# Redesigning a nanobody against an Asp23/Gls24 family protein

The target was an Asp23/Gls24 family envelope stress response protein from Pseudokineococcus.

Target sequence: MTAAPAGEPRPGTAPVREAPVEEPTDADRVRAAVLAAPGVVDLHGGPLGEVGTYLPGRRVAGVRLGDGSRPTEVHVVASTAAPLAQTAAAVHAALAPLAALTGPVHVVVGDVAPPGGSVG

Starting nanobody, numbered sequentially along the chain: QVQLVESGGRLVQTGGSLRLSCAASGDTFRINAMGWFRQAPGKEREFVAAIYWESGNAYYADSVAGRFTISRDNAKNTVALQMNSLKPEDTAIYYCAANLRGSRGGNLLYWGQGTQVTVSS

This is the structural model for those sequences.
Amino acid sequence: MTAAPAGEPRPGTAPVREAPVEEPTDADRVRAAVLAAPGVVDLHGGPLGEVGTYLPGRRVAGVRLGDGSRPTEVHVVASTAAPLAQTAAAVHAALAPLAALTGPVHVVVGDVAPPGGSVG
Amino acid sequence: QVQLVESGGRLVQTGGSLRLSCAASGDTFRINAMGWFRQAPGKEREFVAAIYWESGNAYYADSVAGRFTISRDNAKNTVALQMNSLKPEDTAIYYCAANLRGSRGGNLLYWGQGTQVTVSS
Repeated sequence: MTAAPAGEPRPGTAPVREAPVEEPTDADRVRAAVLAAPGVVDLHGGPLGEVGTYLPGRRVAGVRLGDGSRPTEVHVVASTAAPLAQTAAAVHAALAPLAALTGPVHVVVGDVAPPGGSVG
Repeated sequence: QVQLVESGGRLVQTGGSLRLSCAASGDTFRINAMGWFRQAPGKEREFVAAIYWESGNAYYADSVAGRFTISRDNAKNTVALQMNSLKPEDTAIYYCAANLRGSRGGNLLYWGQGTQVTVSS
């Protein structure tokens, strides 16, 4: 028994094509990993906001990917609830699976903030 | 409420040197970083150099690395930019900028009015 379905999209009744979820860029992957690291409150845009990756219509703050001549730079806002060295180590650990895309990583704590942002 | 005043911009010849200064006043106890941007005619403003206030760690655009040096004097609330080996491409209005603690590195920049640097052939 042979079943040979020959499906073609139907003109005029095709499903509305949702814009595909934009594939994460390398900078997006780095940002996500950094934000997941214990002790990180947020990315920090560098001393004057110059650390970032510009993409069409948006910017990934705090991530500047290396290019073989320089390390990938990551700037973070660290929680005051943990020692800074522990947070920096957590960021390095979170980025280790991405080493092929980042190369060597330079983690900078640009500012600190309390956890959760509330005074309690 | 930080005010920034630049000084030192002028005409210099290619290969020359120039030192810019920027003084901060007002709520200076909150300064996290200071530095410089520049804007050449017909171009977008671009980052030049910055220094974290407490640590003194400095960062430079690739186009000026090795030629420019940023420094700060915490007691006077000033930042300086020593510019060596100047090229005509360094011609621009140089703007001092400050970032305050808690701004996440770019959300609360304060700006000076700018000082003109012109590098002639």

All structures and outcomes here were predicted computationally, and none was verified by measurement.

## Round 1: CDR2 and CDR3

My guess from the predictions was that changing the binder's Tyr52 to Asp, Tyr59 to Phe and Arg101 to Tyr weakened binding. Tyr52 had covered the target's His44, Gly46, Pro47, Val108 and Gly110 and hydrogen-bonded to its His75. A short, charged aspartate probably could not replace that ring, but the variant had no reliable pose and the substitutions were not separated. The starting design remained the incumbent.

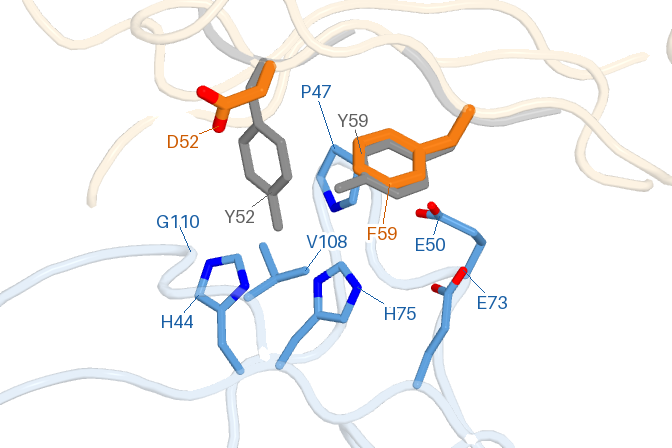
Tyr52 to Asp and Tyr59 to Phe on the earlier pose near target His44, Pro47 and His75, with old side chains gray, new ones orange and target residues blue. The close-ups each come from a single predicted structure, whose polar contacts are dashed; a bond that most other predictions lack is treated as absent in the text.

## Round 2: Position 59

Once Tyr59 to Ile was introduced, the predicted interaction strengthened. In CDR2, the tyrosine had rested against the target's Pro47 and His75. With isoleucine, the binder shifted, and this position met target Glu50, Glu73 and His75. The smaller, branched side chain may have allowed a better fit, even though binder Asp62 now approached the similarly charged target Asp67. This variant became the incumbent.

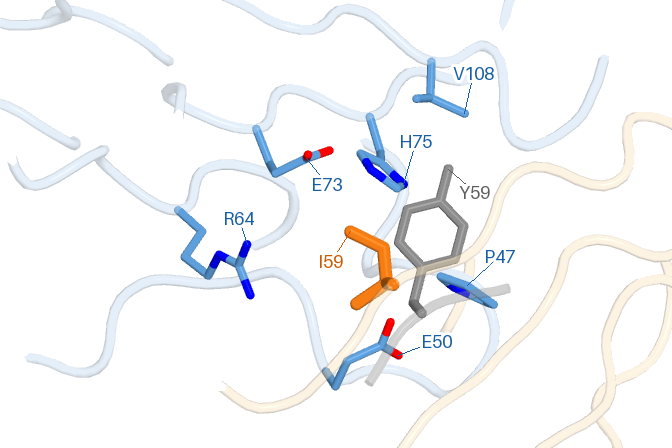
Tyr59 to Ile beside target Pro47, Glu50, Glu73 and His75.

## Round 3: Positions 54, 98 and 99

Glu54 to Ile, Ala98 to Ser and Asn99 to Glu rendered the binder more potent in the predictions. In CDR3, Asn99 had hydrogen-bonded to the backbone of target Pro47. The longer Glu99 bonded to target His44 and the Leu48 backbone, and also packed against that leucine.

Position 54 made no lasting contact and position 98 only grazed target Leu48, before and after, so Glu99 was a plausible but unproven contributor. Binder Ile59 also traded target Glu50 and Glu73 for Val51, and binder Asp62 moved away from target Asp67. All three substitutions were carried forward.

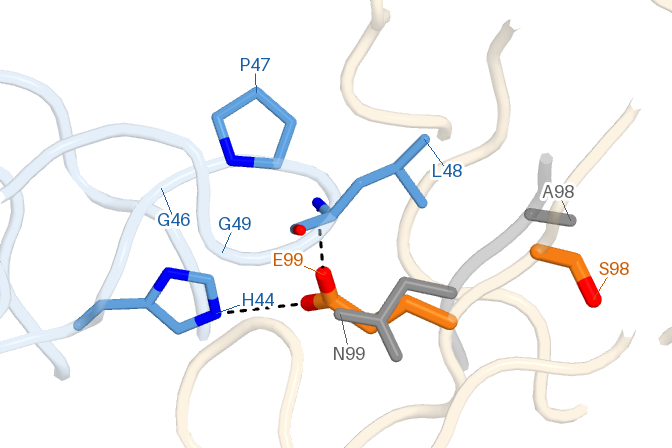
Asn99 to Glu and Ala98 to Ser near target His44, Pro47 and Leu48.

## Round 4: Two asparagines

The variant with Asn32 to Asp and Asn57 to Ile was predicted to bind worse than the incumbent and was dropped. In CDR1, Asn32 had hydrogen-bonded to the backbone of target Gly110. Aspartate bonded to target His44 instead, but sat near target Asp111, where repulsion was likely. Position 57 touched target Val108 either way, while binder Ile59 lost target Val51.

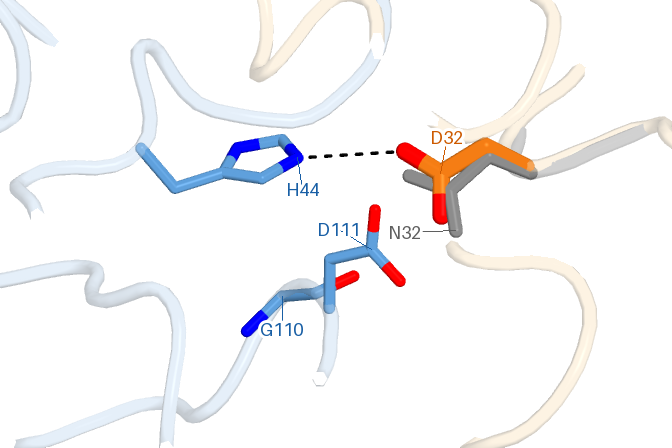
Asn32 to Asp near target His44, Gly110 and Asp111, with the old binder laid onto the new pose.

## Round 5: Within CDR3

What Ala97 to Asp with Arg101 to Tyr did to predicted binding was reduce it sharply. Ala97 had only brushed target Leu48, as Arg101 had target Asp111, and the variant could not be placed reliably. A charge beside a leucine may have been costly, though such light contacts did not establish a cause. The incumbent stayed.

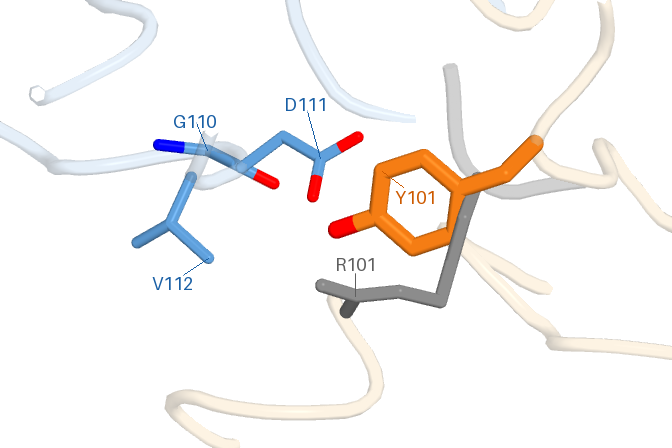
Arg101 to Tyr on the earlier pose, near target Gly110, Asp111 and Val112.

## Round 6: Position 52

Consider Tyr52 to Arg. Relative to the incumbent, computed affinity fell steeply, and the substitution was discarded. The incumbent's tyrosine hydrogen-bonded to target His44 and His75 while lying across the surrounding surface. Arginine gave no dependable pose, suggesting that a flexible, charged chain could not stand in for a flat ring with a polar tip.

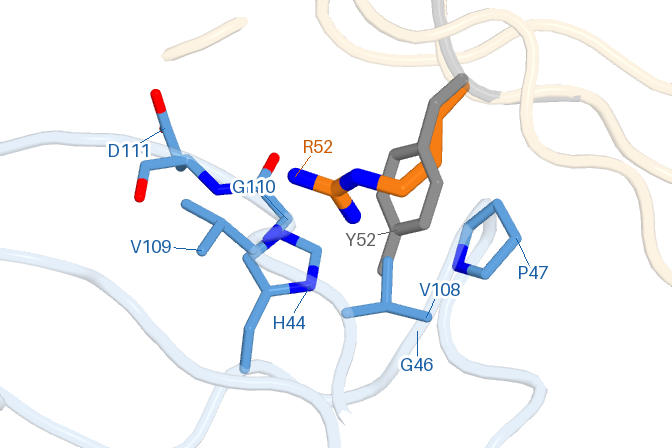
Tyr52 to Arg on the earlier pose, near target His44, Pro47 and Val108.

## Round 7: Positions 59, 99 and 105

My reading of the predictions was that Ile59 to Tyr, Glu99 to Asn and Gly105 to Ser greatly weakened binding, leaving no clear pose. The first two restored starting residues, removing the isoleucine that met target Val51 and the glutamate that bonded to target His44. Gly105 had skimmed the target loop from His44 to Gly49, where even serine might have been crowded. None was kept.

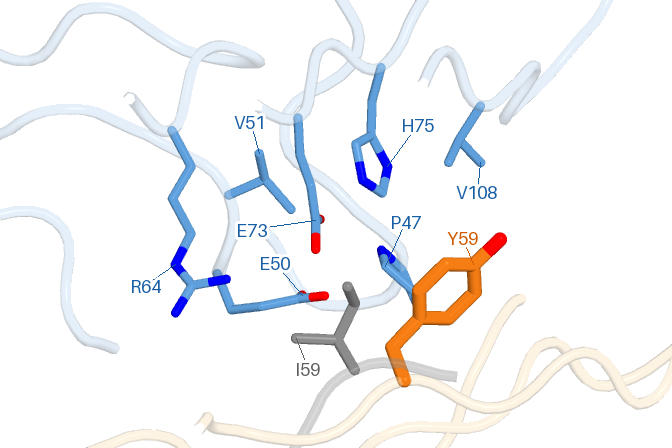
Ile59 to Tyr beside target Pro47, Val51 and His75.

## Round 8: Across the CDRs

Once Ala33 to His, Tyr52 to Trp and Arg104 to Leu were introduced, the modelled interaction became far weaker, with no trustworthy pose. Ala33 and Tyr52 had both sat against target Pro47, where larger rings may not have fitted. Arg104 had touched target Val77 and formed a salt bridge with target Asp42, a charge pairing that leucine could not supply. The incumbent held.

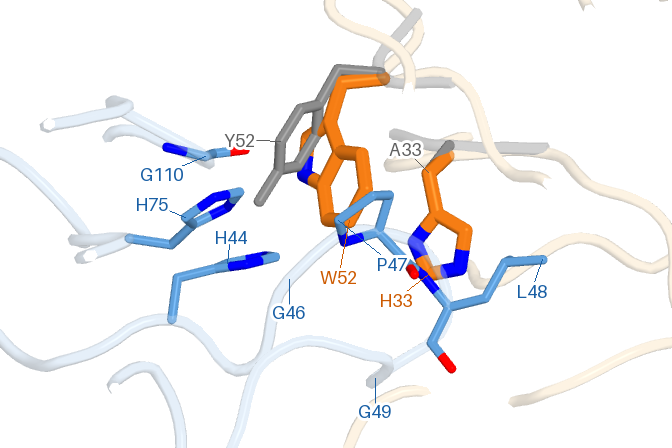
Tyr52 to Trp and Ala33 to His on the earlier pose, near target His44, Pro47 and His75.

## Round 9: Positions 51, 52 and 101

Ile51 to Phe, Tyr52 to Gly and Arg101 to Lys rendered the binder much less potent in the predictions and were set aside. Ile51 and Arg101 had made only glancing contact with target Pro47 and Asp111, respectively. Removing the whole Tyr52 side chain seemed the likeliest cause, although the new pose was too uncertain to interpret.

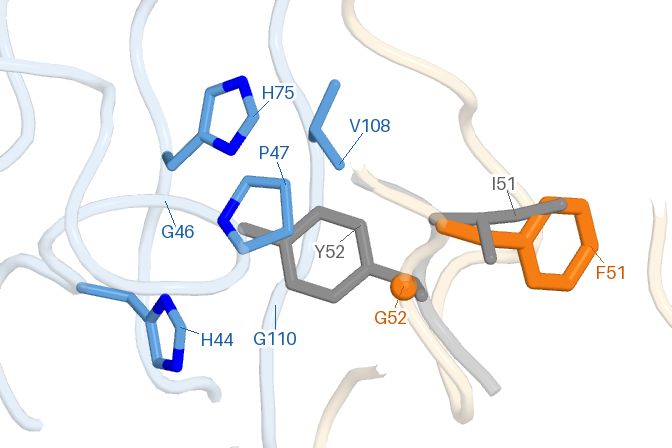
Tyr52 to Gly and Ile51 to Phe on the earlier pose, near target His44, Pro47 and His75.

## Round 10: Positions 59 and 97

The variant with Ile59 to Gln and Ala97 to Glu was expected to bind far worse and had no reliable placement. Glutamine put a polar amide where isoleucine had packed against target Pro47, Val51 and His75. Glutamate, like aspartate in round 5, put a charge at a position bordering target Leu48. Either could have spoiled nonpolar packing, and neither was retained.

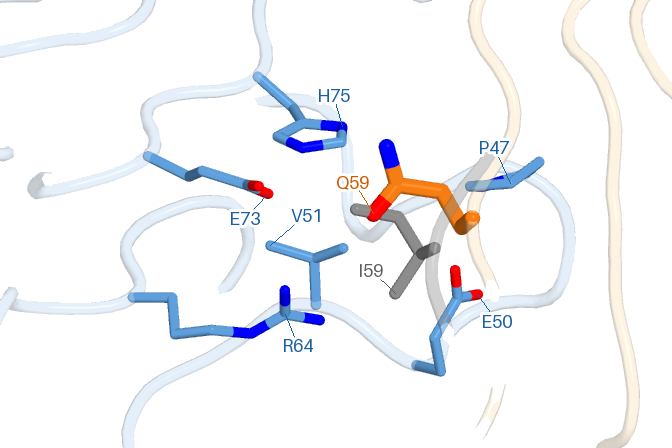
Ile59 to Gln beside target Pro47, Val51 and His75.

## Round 11: CDR1 and CDR3

What Met34 to Tyr with Gly106 to Leu did to modelled binding was cut it severely. Both original residues had lightly touched target Leu48, with Gly106 also near target Gly49. No convincing pose emerged, but the added bulk may have distorted the binder's loops around that leucine. The incumbent was unchanged.

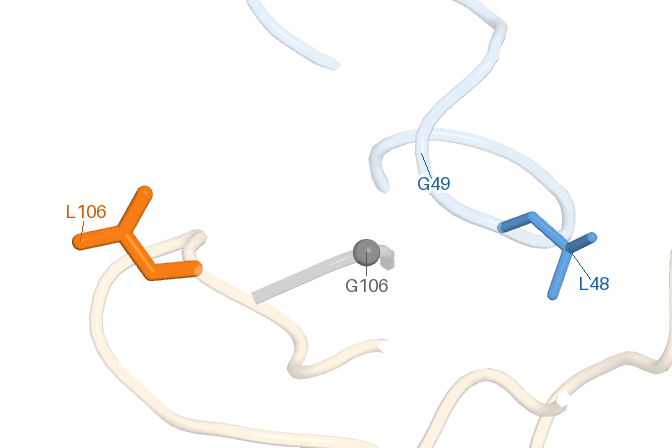
Gly106 to Leu on the earlier pose, near target Leu48 and Gly49.

## Round 12: Positions 52 and 106

Consider Tyr52 to Phe together with Gly106 to Lys. Predicted affinity dropped far below the incumbent's, the pose became uncertain, and both were discarded. Phenylalanine kept the ring but lacked the hydroxyl for bonding to the target's histidines. Lysine added bulk and charge near target Leu48 and Gly49, so either substitution could have been responsible.

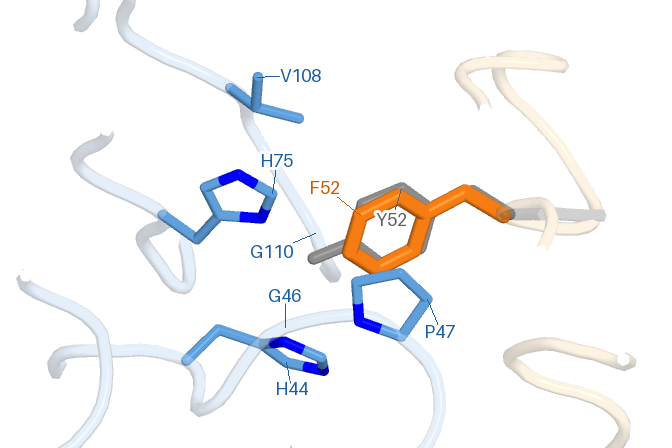
Tyr52 to Phe on the earlier pose, near target His44, Pro47 and His75.

## Round 13: Position 35

My guess, going by the model, was that Gly35 to Phe weakened binding drastically. This CDR1 glycine had hardly touched target Leu48, yet replacing it left no credible pose. Its value probably lay in leaving room for that leucine, space a phenyl ring would have filled. Glycine stayed.

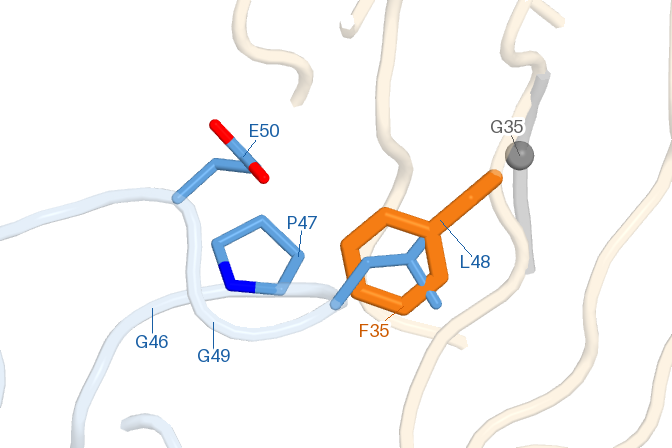
Gly35 to Phe on the earlier pose, near target Pro47, Leu48 and Gly49.

## Round 14: Position 32

Once Asn32 to Asp was introduced alone, the computed interaction weakened greatly. The hydrogen bond to the target's Gly110 backbone disappeared, aspartate found no steady partner, and binder Gly102 lost its backbone bond to target Asp111. Together with round 4, this suggested that a neutral hydrogen-bond donor suited this acidic neighborhood better than a carboxylate. The incumbent kept Asn32.

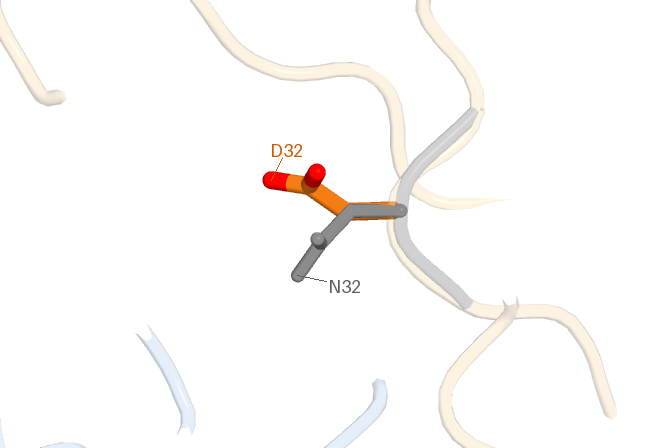
Asn32 to Asp, with the old binder laid onto the new pose.

## Round 15: Positions 53 and 100

Trp53 to Leu and Leu100 to Ala rendered the binder more potent in the predictions. Neither position, in CDR2 and CDR3 respectively, made lasting contact with the target before or after, so their contacts did not explain the gain. Smaller side chains may have helped the loops position neighboring Tyr52 and Glu99. The pair entered the incumbent.

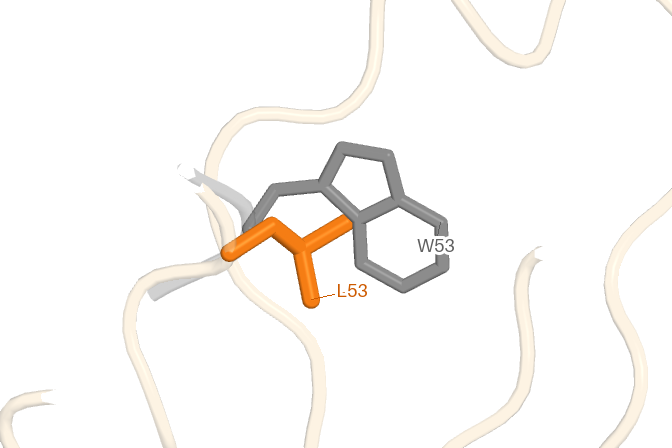
Trp53 to Leu, with no target residue close enough to draw.

## Round 16: Position 108

The Leu108 to Lys variant was predicted to bind worse and was not kept. Neither side chain at this CDR3 position steadily touched the target, so the effect seemed indirect. Binder Asn32, Glu99 and Gly102 lost their hydrogen bonds to target Gly110, His44 and Asp111, respectively. The backbone of binder Tyr60 gained a bond to target Arg64, but binder Asp62 again approached target Asp67.

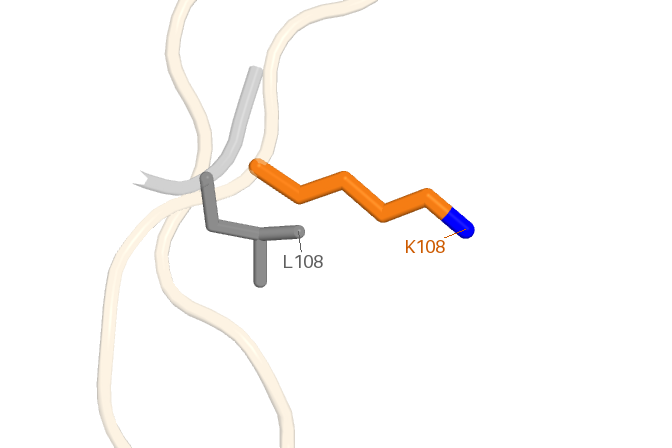
Leu108 to Lys, with no target residue close enough to draw.

## Round 17: Positions 52 and 104

What Tyr52 to Phe with Arg104 to Asn did to predicted binding was reduce it heavily, leaving no dependable pose. The tyrosine hydroxyl was gone again, and short, neutral asparagine could not reproduce arginine's salt bridge to target Asp42. Both losses plausibly mattered, though neither was tested alone. The incumbent stood.

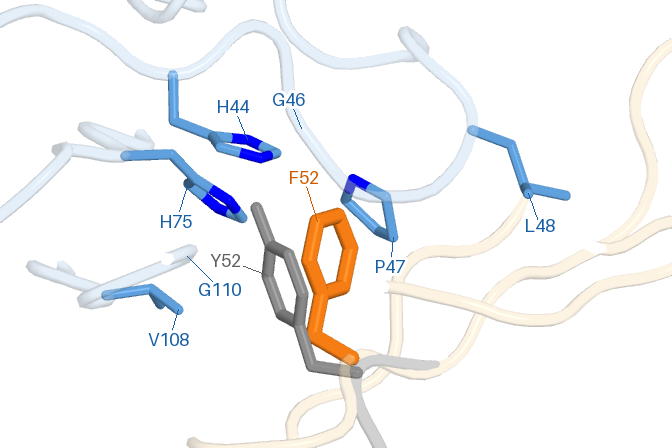
Tyr52 to Phe on the earlier pose, near target His44, Pro47, Leu48 and His75.

## What this target wants from a binder

The best design came from round 15 and was predicted to bind far better than the start, with a confidently modelled interface. It carried Trp53 to Leu, Glu54 to Ile, Tyr59 to Ile, Ala98 to Ser, Asn99 to Glu and Leu100 to Ala.

Final sequence: QVQLVESGGRLVQTGGSLRLSCAASGDTFRINAMGWFRQAPGKEREFVAAIYLISGNAIYADSVAGRFTISRDNAKNTVALQMNSLKPEDTAIYYCASEARGSRGGNLLYWGQGTQVTVSS

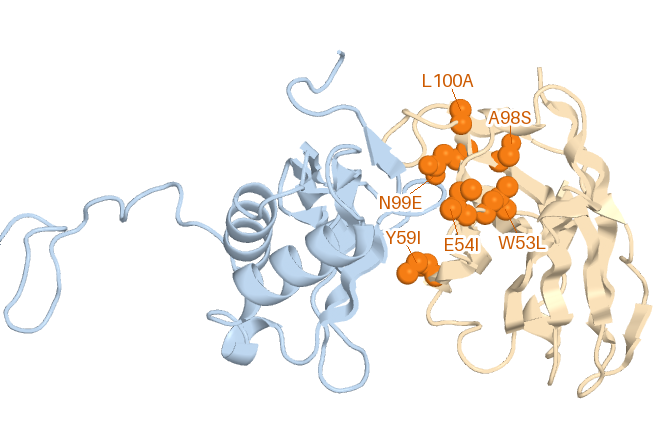
The final complex, with the target pale blue, the binder pale orange and side chains that differ from the start as orange spheres.

The predictions favored a snug, largely nonpolar fit around the target's Pro47 and Leu48, supplied by binder Ala33, Phe37, Ala50 and Leu109. They favored tyrosine at binder position 52, with its broad ring and bonds to target His44 and His75, and compact, hydrophobic isoleucine at 59.

Around that core, they favored matched polar groups: neutral Asn32 for the target's Gly110 backbone, Glu99 for its His44 and Leu48 backbone, and positive Arg104 for its Asp42. Backbone hydrogen bonds from binder Gly102, Arg104 and Gly105 helped hold CDR3 against the target, and binder Asp62 paired with target Arg70 in the final model.

Single substitutions argued against arginine at binder position 52, aspartate at 32, phenylalanine at 35 and lysine at 108. Combined substitutions also cautioned, less directly, against acids at 97, larger residues at 105 and 106, and removing the charge at 104. Where the binder only grazed target Leu48, the predictions favored leaving room over adding bulk or charge.